The target is region 4 of Sigma-70 from Mycoplasmatota.

Target sequence: MNKETKKSLNNIQKYTLLYEKYGFMLTKVQQQAFELYVYKDLSYAEVAQILATTRTSVYDAVDKAFKKLDKINNQKNLSK

Starting minibinder sequence: SAERREAVRILRTAVPYILRIGFRRGFRGGVPSDEELRRIHLRVLRTVRGFVRRHAREQGLSEADEADLLEFVERKAREALREVRAEQ

This is the structural model for those sequences.
């Protein structure tokens, strides 16, 4: 059984759209991690090197970025 | 196949957003000189073309579909660049 990855084609479509709309609402670190991981298509390890941090910290920042985008989108959809 | 057509649709949908993200990232240092603008344009194109190639190959798209997507990237890059410049 394969686990869904954050960079599956469907996730990329969804989160690039959400990031363009709501990315300004993320913290600076979350923005940097998202852009390097998704736009530059780097591994967590590669992003960690660039940001001078750990792979675990990058994973956490990317995860929080995705979850925050989902939360904002859900809030906007409910208020519509 | 239906799966390959869906992959093409998804890539075409995502490309304009990815391009705008790349150009906005390139412009964060302020208004670029003509030389830096050219460098940003080429860098964003290289990045997004690489993204499209990787996913097209992973999804098993034909060479013709890949070529069409890359031409699409070229056109949308010019549009995205104009849009992001207008935001400055």
């Amino acid at each position: 059984m394969n686990k869904e990855t954050k960079k599956s084609l469907n996730n990329i479509q969804k989160y690039t759209l959400l990031y363009e709309k709501y990315g300004f609402m993320l913290t600076k670190v979350q923005q940097q991690a998202f852009e390097l991981y998704v736009y530059k298509d780097l591994s967590y390890a590669e992003v960690a090197q660039i940001l001078a941090t750990t792979r675990t910290s990058v994973y956490d920042a990317v995860d929080k970025a995705f979850k925050k985008l989902d939360k904002i989108n859900n809030q906007k959809n409910l208020s519509k | 196949s239906a799966e390959r057509r869906e992959a093409v649709r998804i890539l075409r949908t995502a490309v304009p957003y990815i391009l705008r993200i790349g150009f906005r990232r390139g412009f964060r240092g302020g208004v670029p000189s003509d030389e830096e603008l050219r460098r940003i344009h080429l860098r964003v194109l290289r990045t997004v073309r690489g993204f499209v190639r990787r996913h097209a190959r992973e999804q098993g798209l034909s060479e013709a579909d890949e070529a069409d997507l890359l031409e699409f990237v070229e056109r949308k890059a010019r549009e995205a660049l104009r849009e992001v410049r207008a935001e400055q």

All structures and binding effects here are computed rather than measured, and they may be mistaken.

## Y17→N

Basically, Y17→N in the binder's first helix pushes predicted binding downward. The tyrosine lies against the target's T16, L17 and E20, whereas asparagine reaches only E20. Binder I21 picks up a contact with E20, but this apparently cannot replace the surface the ring covered. The starting design remains the parent sequence, the best so far and the basis for the next mutant.

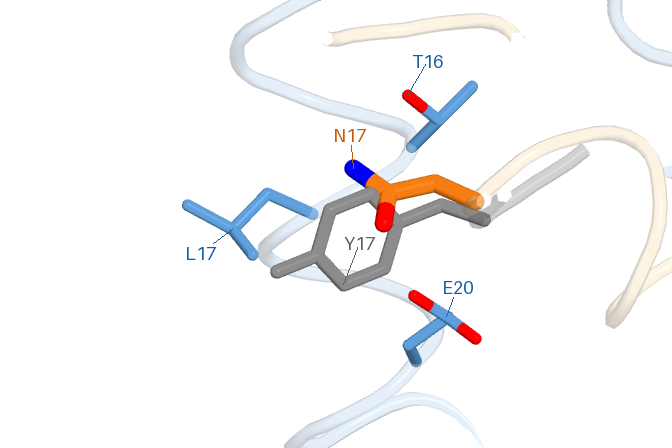
Y17→N beside target T16, L17 and E20, with the old side chain in gray, the new one in orange and target residues in blue. Each close-up shows one of several predicted models, with close polar atoms joined by dashes; the discussion ignores those that don't recur across predictions.

## Y17→D

The Y17→D mutant is predicted to associate with the target far less readily than the parent sequence. It cannot be placed reliably, so there are no new contacts to inspect. Aspartate removes the ring and would also put a negative charge near the target's E20, which may be why it fares worse than neutral asparagine.

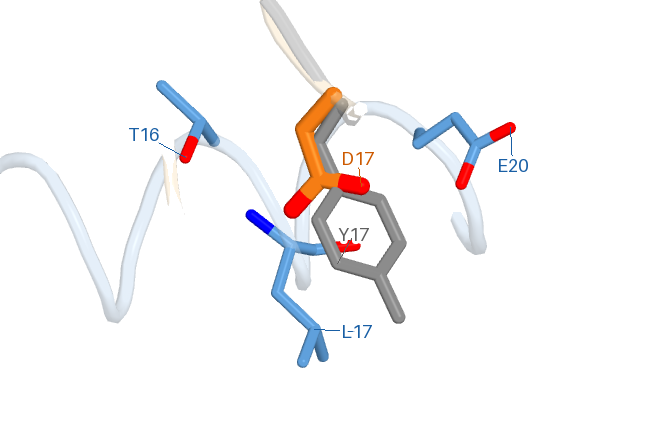
Y17→D laid onto the parent's pose, with target T16, L17 and E20.

## E71→A

Of the two, the parent sequence and the E71→A mutant, the better predicted binder is the mutant. Position 71 is in the binder's third helix, where neither side chain makes steady contact with the target, so the contacts do not explain the gain. Alanine favors helices and might help the fold. E71→A is carried forward into the parent sequence.

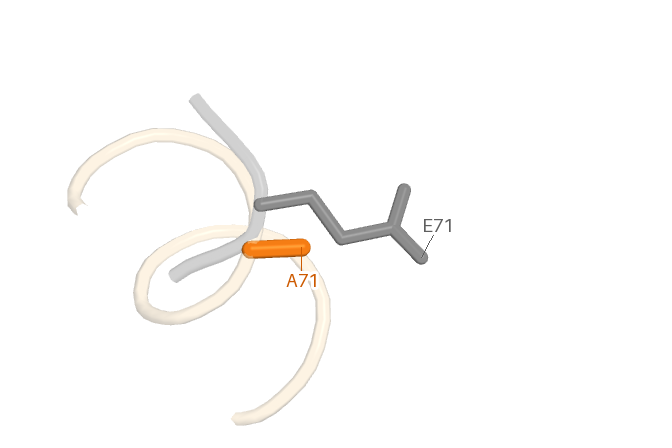
E71→A, with no target residue close enough to be drawn.

## T47→E

For binding to the target, T47→E in the binder's second helix is predicted to be detrimental. Threonine rests on target Y39, while glutamate instead lies against target K40 and forms a salt bridge with it.

Other contacts shift too. Binder F51 and R54 gain contacts with target Y39, but binder R25 loses its packing there, binder R20 stops packing against target E20, and binder I21 trades target T16 for E20. A new salt bridge, it seems, need not repay the rearrangement that comes with it.

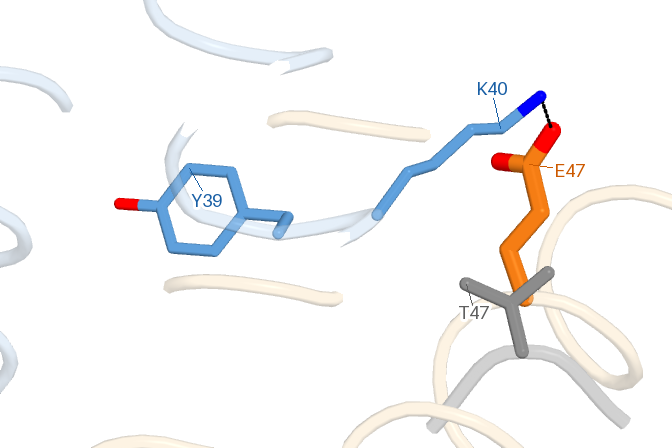
T47→E with target Y39 and K40.

## A7→I, R20→K and H55→Y

Binding after A7→I, R20→K and H55→Y is predicted to be much weaker. The binder adopts a different pose, in which position 55 leaves target L9 to lie against L17 and hydrogen-bond to K21. Binder position 20 loses its salt bridge to target E20, and position 7 loses its faint contact with L9. With three substitutions at once, we cannot say which drives the move.

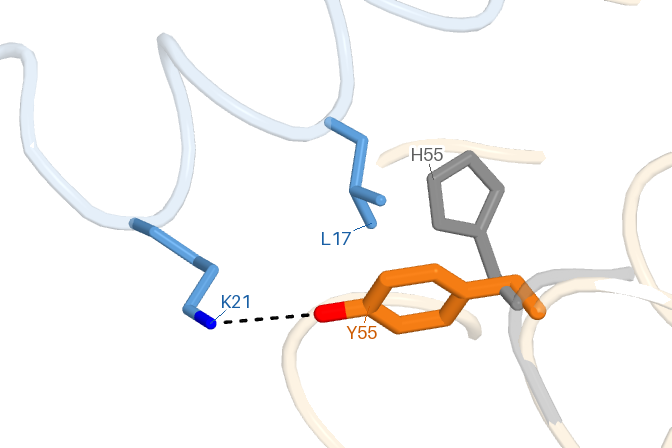
H55→Y with target L17 and K21, the parent binder laid onto the mutant's pose.

## A7→L, L11→M and G22→N

Judged against the parent sequence, the mutant with A7→L, L11→M and G22→N has a far looser predicted hold on the target. No dependable pose emerges. In the parent's first helix, L11 packs against target L9, while A7 and G22 just graze target L9 and Y39, respectively. Larger residues might crowd those two spots, but their effects are not separated from that of L11→M.

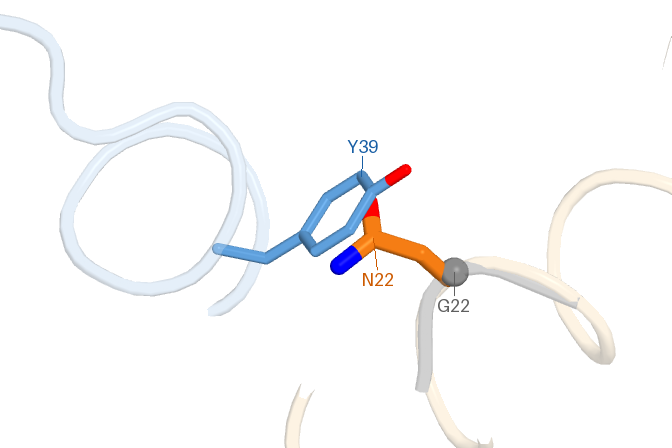
G22→N laid onto the parent's pose, with target Y39.

## I18→S

Basically, I18→S pushes predicted binding sharply downward. This first-helix isoleucine contacts both T16 and Y39 of the target, whereas serine meets target Q13 in a different pose. A small polar side chain offers little nonpolar surface, which suggests that the isoleucine's bulk helps seat the binder.

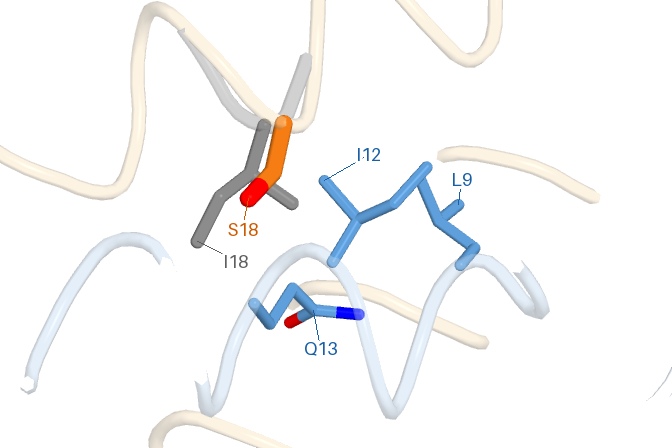
I18→S with target L9, I12 and Q13, the parent binder laid onto the mutant's pose.

## L11→F, R20→P and R54→L

The mutant combining L11→F, R20→P and R54→L is expected to associate far less readily than the parent sequence. Its placement on the target is uncertain. It lacks the arginines that pair with target E20 and D41, and it has a bulkier residue facing target L9. Proline may also distort the first helix. Any of these could contribute.

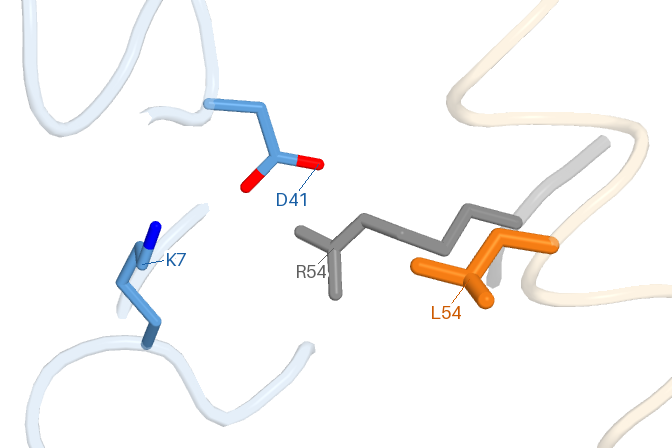
R54→L laid onto the parent's pose, with target K7 and D41.

## R20→V

Between the parent sequence and the R20→V mutant, the better predicted binder is the parent, by a wide margin. Binder R20 lies along target E20 and forms a salt bridge with it, and the valine mutant has no well-defined pose. Valine is short, uncharged and less suited to a helix, so reach, charge and helix stability may all matter here.

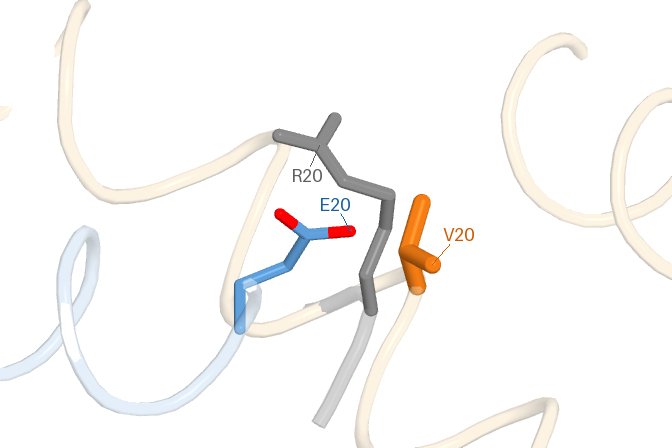
R20→V with target E20.

## I21→W, V44→W and R54→Y

For binding to the target, the combination of I21→W, V44→W and R54→Y is predicted to be highly detrimental. In the parent, I21 nestles among target T16, Y19, E35 and Y39, and V44 brushes Y39. The mutant sits differently, with W21 against target S8, L9 and I12, W44 against L9, and no salt bridge from position 54 to target D41. The tryptophans may be too large for the original arrangement, though neither is tested alone.

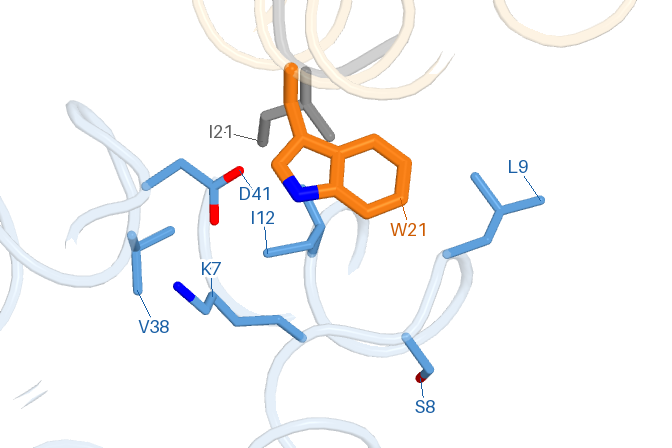
I21→W with target residues including S8, L9 and I12, the parent binder laid onto the mutant's pose.

## I10→K, L11→P and H55→N

Modelled binding after I10→K, L11→P and H55→N is much weaker, and no reliable complex is obtained. All three original residues contact target L9, and I10 also meets target Q13. Together, a charge, a helix-breaking proline and a small amide probably dismantle the packing around that leucine.

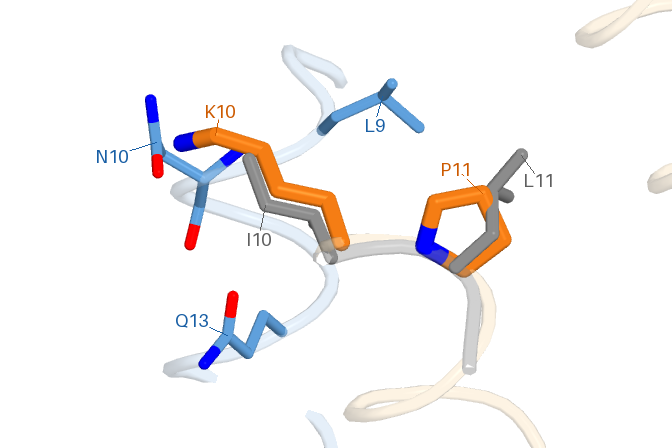
I10→K and L11→P laid onto the parent's pose, with target L9, N10 and Q13.

## L11→M

Judged against the parent sequence, the L11→M mutant's predicted hold on the target is far looser. Leucine sits against target L9, but methionine only skims it. Both are hydrophobic, so the branched shape of leucine seems to count. This substitution could also be enough to account for the earlier result with A7→L and G22→N.

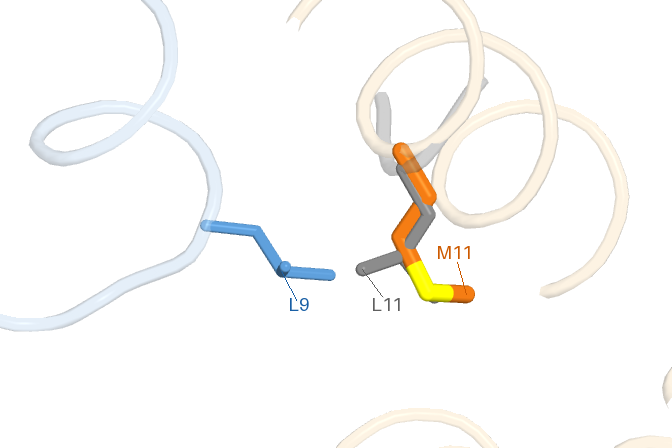
L11→M with target L9.

## A14→V, Y17→E and V44→W

Together, A14→V, Y17→E and V44→W push predicted binding steeply downward, leaving the pose unresolved. In the parent, A14 lightly touches target I12, Q13 and T16, and V44 lightly touches Y39, so added bulk might clash at either site. Y17→E replaces the ring with an acid near target E20, echoing Y17→D, although its share of the loss is unknown.

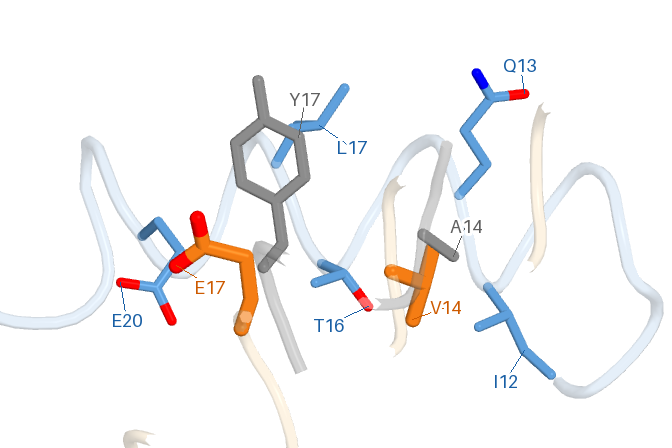
Y17→E and A14→V with target I12, Q13, T16, L17 and E20.

## R20→K, R43→E and Q59→Y

The mutant carrying R20→K, R43→E and Q59→Y is predicted to associate more readily than the parent sequence. Binder K20 preserves the packing and salt bridge with target E20. In the second helix, Y59 rests on target L9 as the glutamine did. R43 had no steady partner on the target, but E43 hydrogen-bonds to Y39 and forms a salt bridge with K40. Binder I21 also exchanges target E35 for E20.

Reversing the charge near target K40 is a plausible source of the gain, but no mutant isolates it. Notice that R20→K also appeared in a mutant that fared poorly, so a group's result is no verdict on each member. All three substitutions join E71→A in the parent sequence.

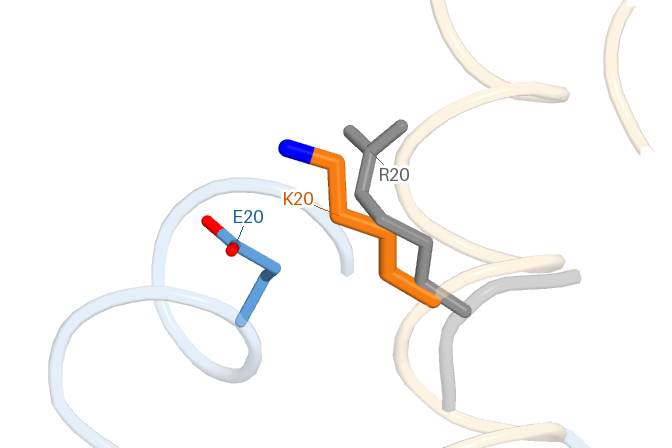
R20→K with target E20.

## I21→P, R24→H and R28→G

Of the parent sequence and the mutant with I21→P, R24→H and R28→G, the better predicted binder is by far the parent. The mutant finds no convincing position on the target. Binder I21 normally contacts target T16, Y19, E20 and Y39, while R24 and R28 pair with target E20 and E35, respectively. Those side chains are gone, and proline and glycine may also destabilize the helix that carries them.

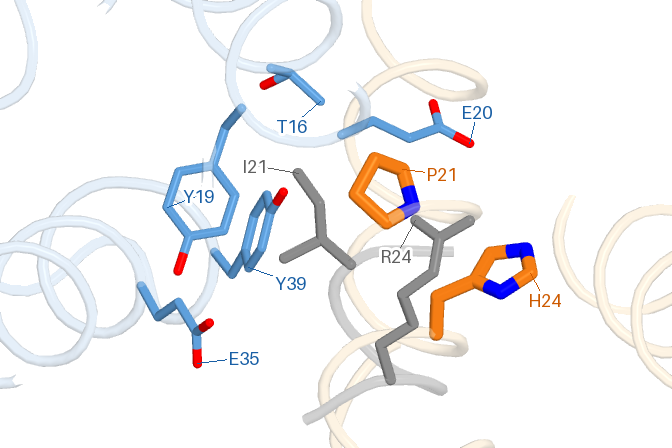
I21→P and R24→H with target T16, Y19, E20, E35 and Y39.

## R54→H

For binding to the target, R54→H is computed to be detrimental. Arginine extends from the second helix to pack and form a salt bridge with target D41, whereas histidine makes no lasting contact. Being shorter and mostly uncharged at neutral pH, it is probably a poor partner for that aspartate.

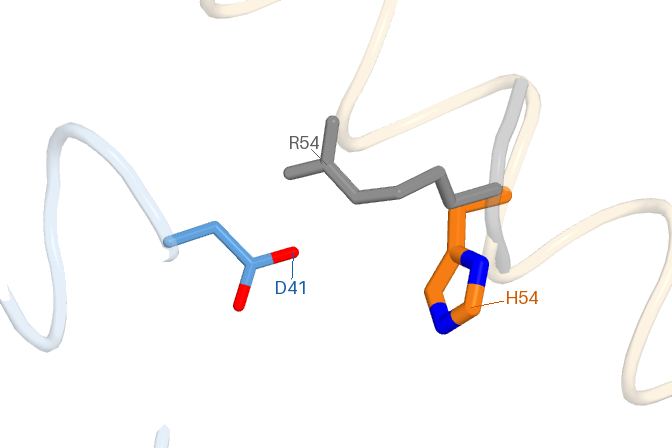
R54→H with target D41.

## T47→D, R49→E and Y59→N

Predicted binding after T47→D, R49→E and Y59→N is much weaker. Binder position 47 moves from target Y39 to K40, N59 scarcely reaches target L9, and position 49 has no steady contact before or after. The first helix loses packing too, at target T16 through Y17 and I21, and at target E20 through K20. The shift at 47 recalls T47→E, suggesting that acids suit this position poorly, though the other substitutions may contribute.

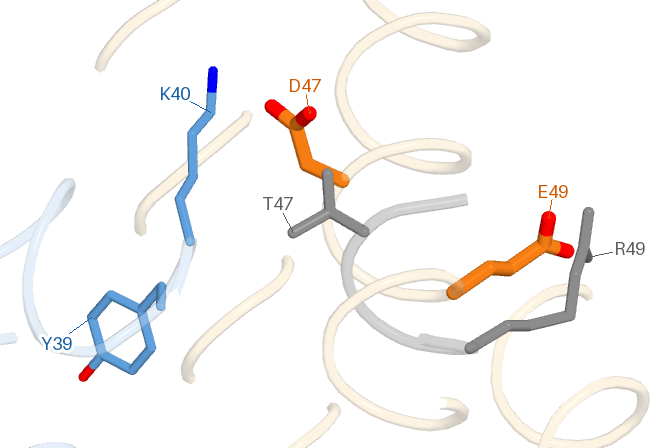
T47→D and R49→E with target Y39 and K40.

## Y17→R

Judged against the parent sequence, the Y17→R mutant's modelled hold on the target is looser. Arginine keeps the contacts with target T16, L17 and E20 and adds a salt bridge to E20, but binder I21 and R24 stop packing against that glutamate. Binder K20 and R24 already pair with it, so another positive charge may merely compete. A flexible chain may also cover this surface less well than a flat ring.

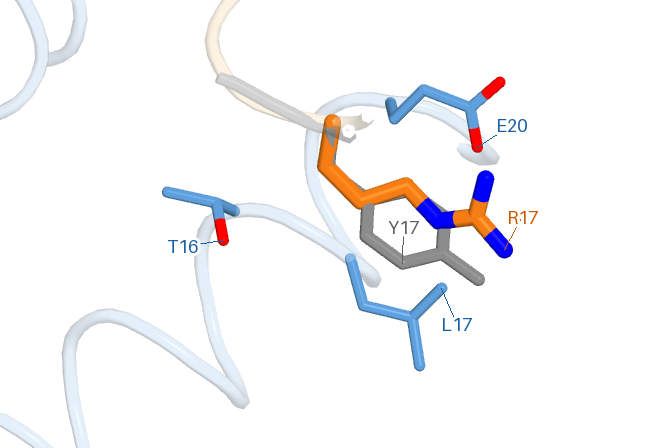
Y17→R with target T16, L17 and E20.

## I21→Y

Basically, I21→Y pushes predicted binding far downward, and the mutant has no trustworthy pose. Isoleucine fits among target T16, Y19, E20 and Y39, where a longer, rigid ring probably lacks room. That reading agrees with the mutant containing I21→W.

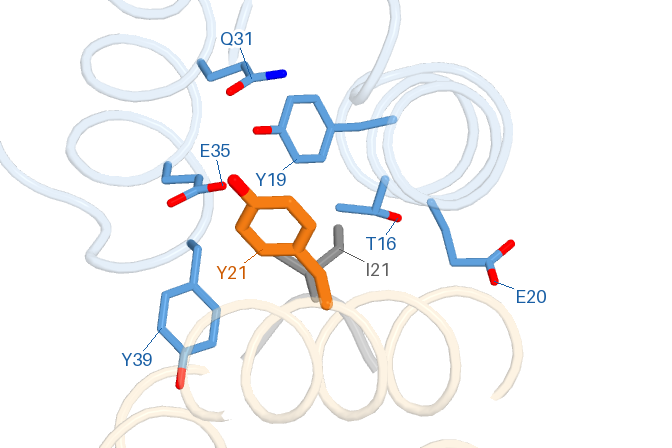
I21→Y laid onto the parent's pose, with target T16, Y19, E20, Q31, E35 and Y39.

## The final design and what the target favors

The best design overall carries R20→K, R43→E, Q59→Y and E71→A, and it is predicted to bind far better than the start, with a confidently modelled interface.

Final sequence: SAERREAVRILRTAVPYILKIGFRRGFRGGVPSDEELRRIHLEVLRTVRGFVRRHAREYGLSEADEADLLAFVERKAREALREVRAEQ

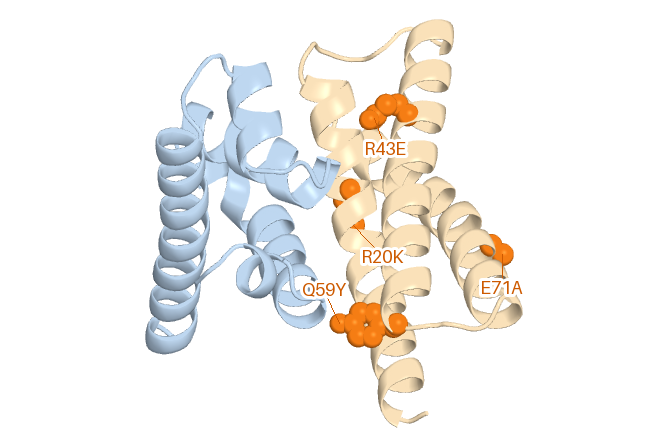
The whole final complex, with the target in pale blue, the binder in pale orange and side chains that differ from the start as orange spheres.

The predictions favor closely fitted packing along the binder's first helix: leucine at 11 against target L9, tyrosine at 17 across target T16, L17 and E20, and isoleucines at 18 and 21 against target T16 and Y39. Binder I10, H55 and Y59 complete the cluster around target L9, and binder F51 covers target I12.

Around this core, they favor complementary charges. A long, positive side chain at binder position 20 joins R24 at target E20, binder R25 and R28 pair with target E35, and arginine at 54 reaches target D41. The best design also has glutamate at 43 facing target Y39 and K40, threonine at 47 on Y39, and alanine at 71, away from the interface.

The predictions argue against acids at binder positions 17 and 47, asparagine or arginine at 17, methionine at 11, serine at 18, large rings at 21, and giving up the positive charge at 20 or 54. Proline in the first helix also looks best avoided, although it appears only alongside other substitutions. An added salt bridge is not enough in itself, and it seems most promising where the existing packing largely survives.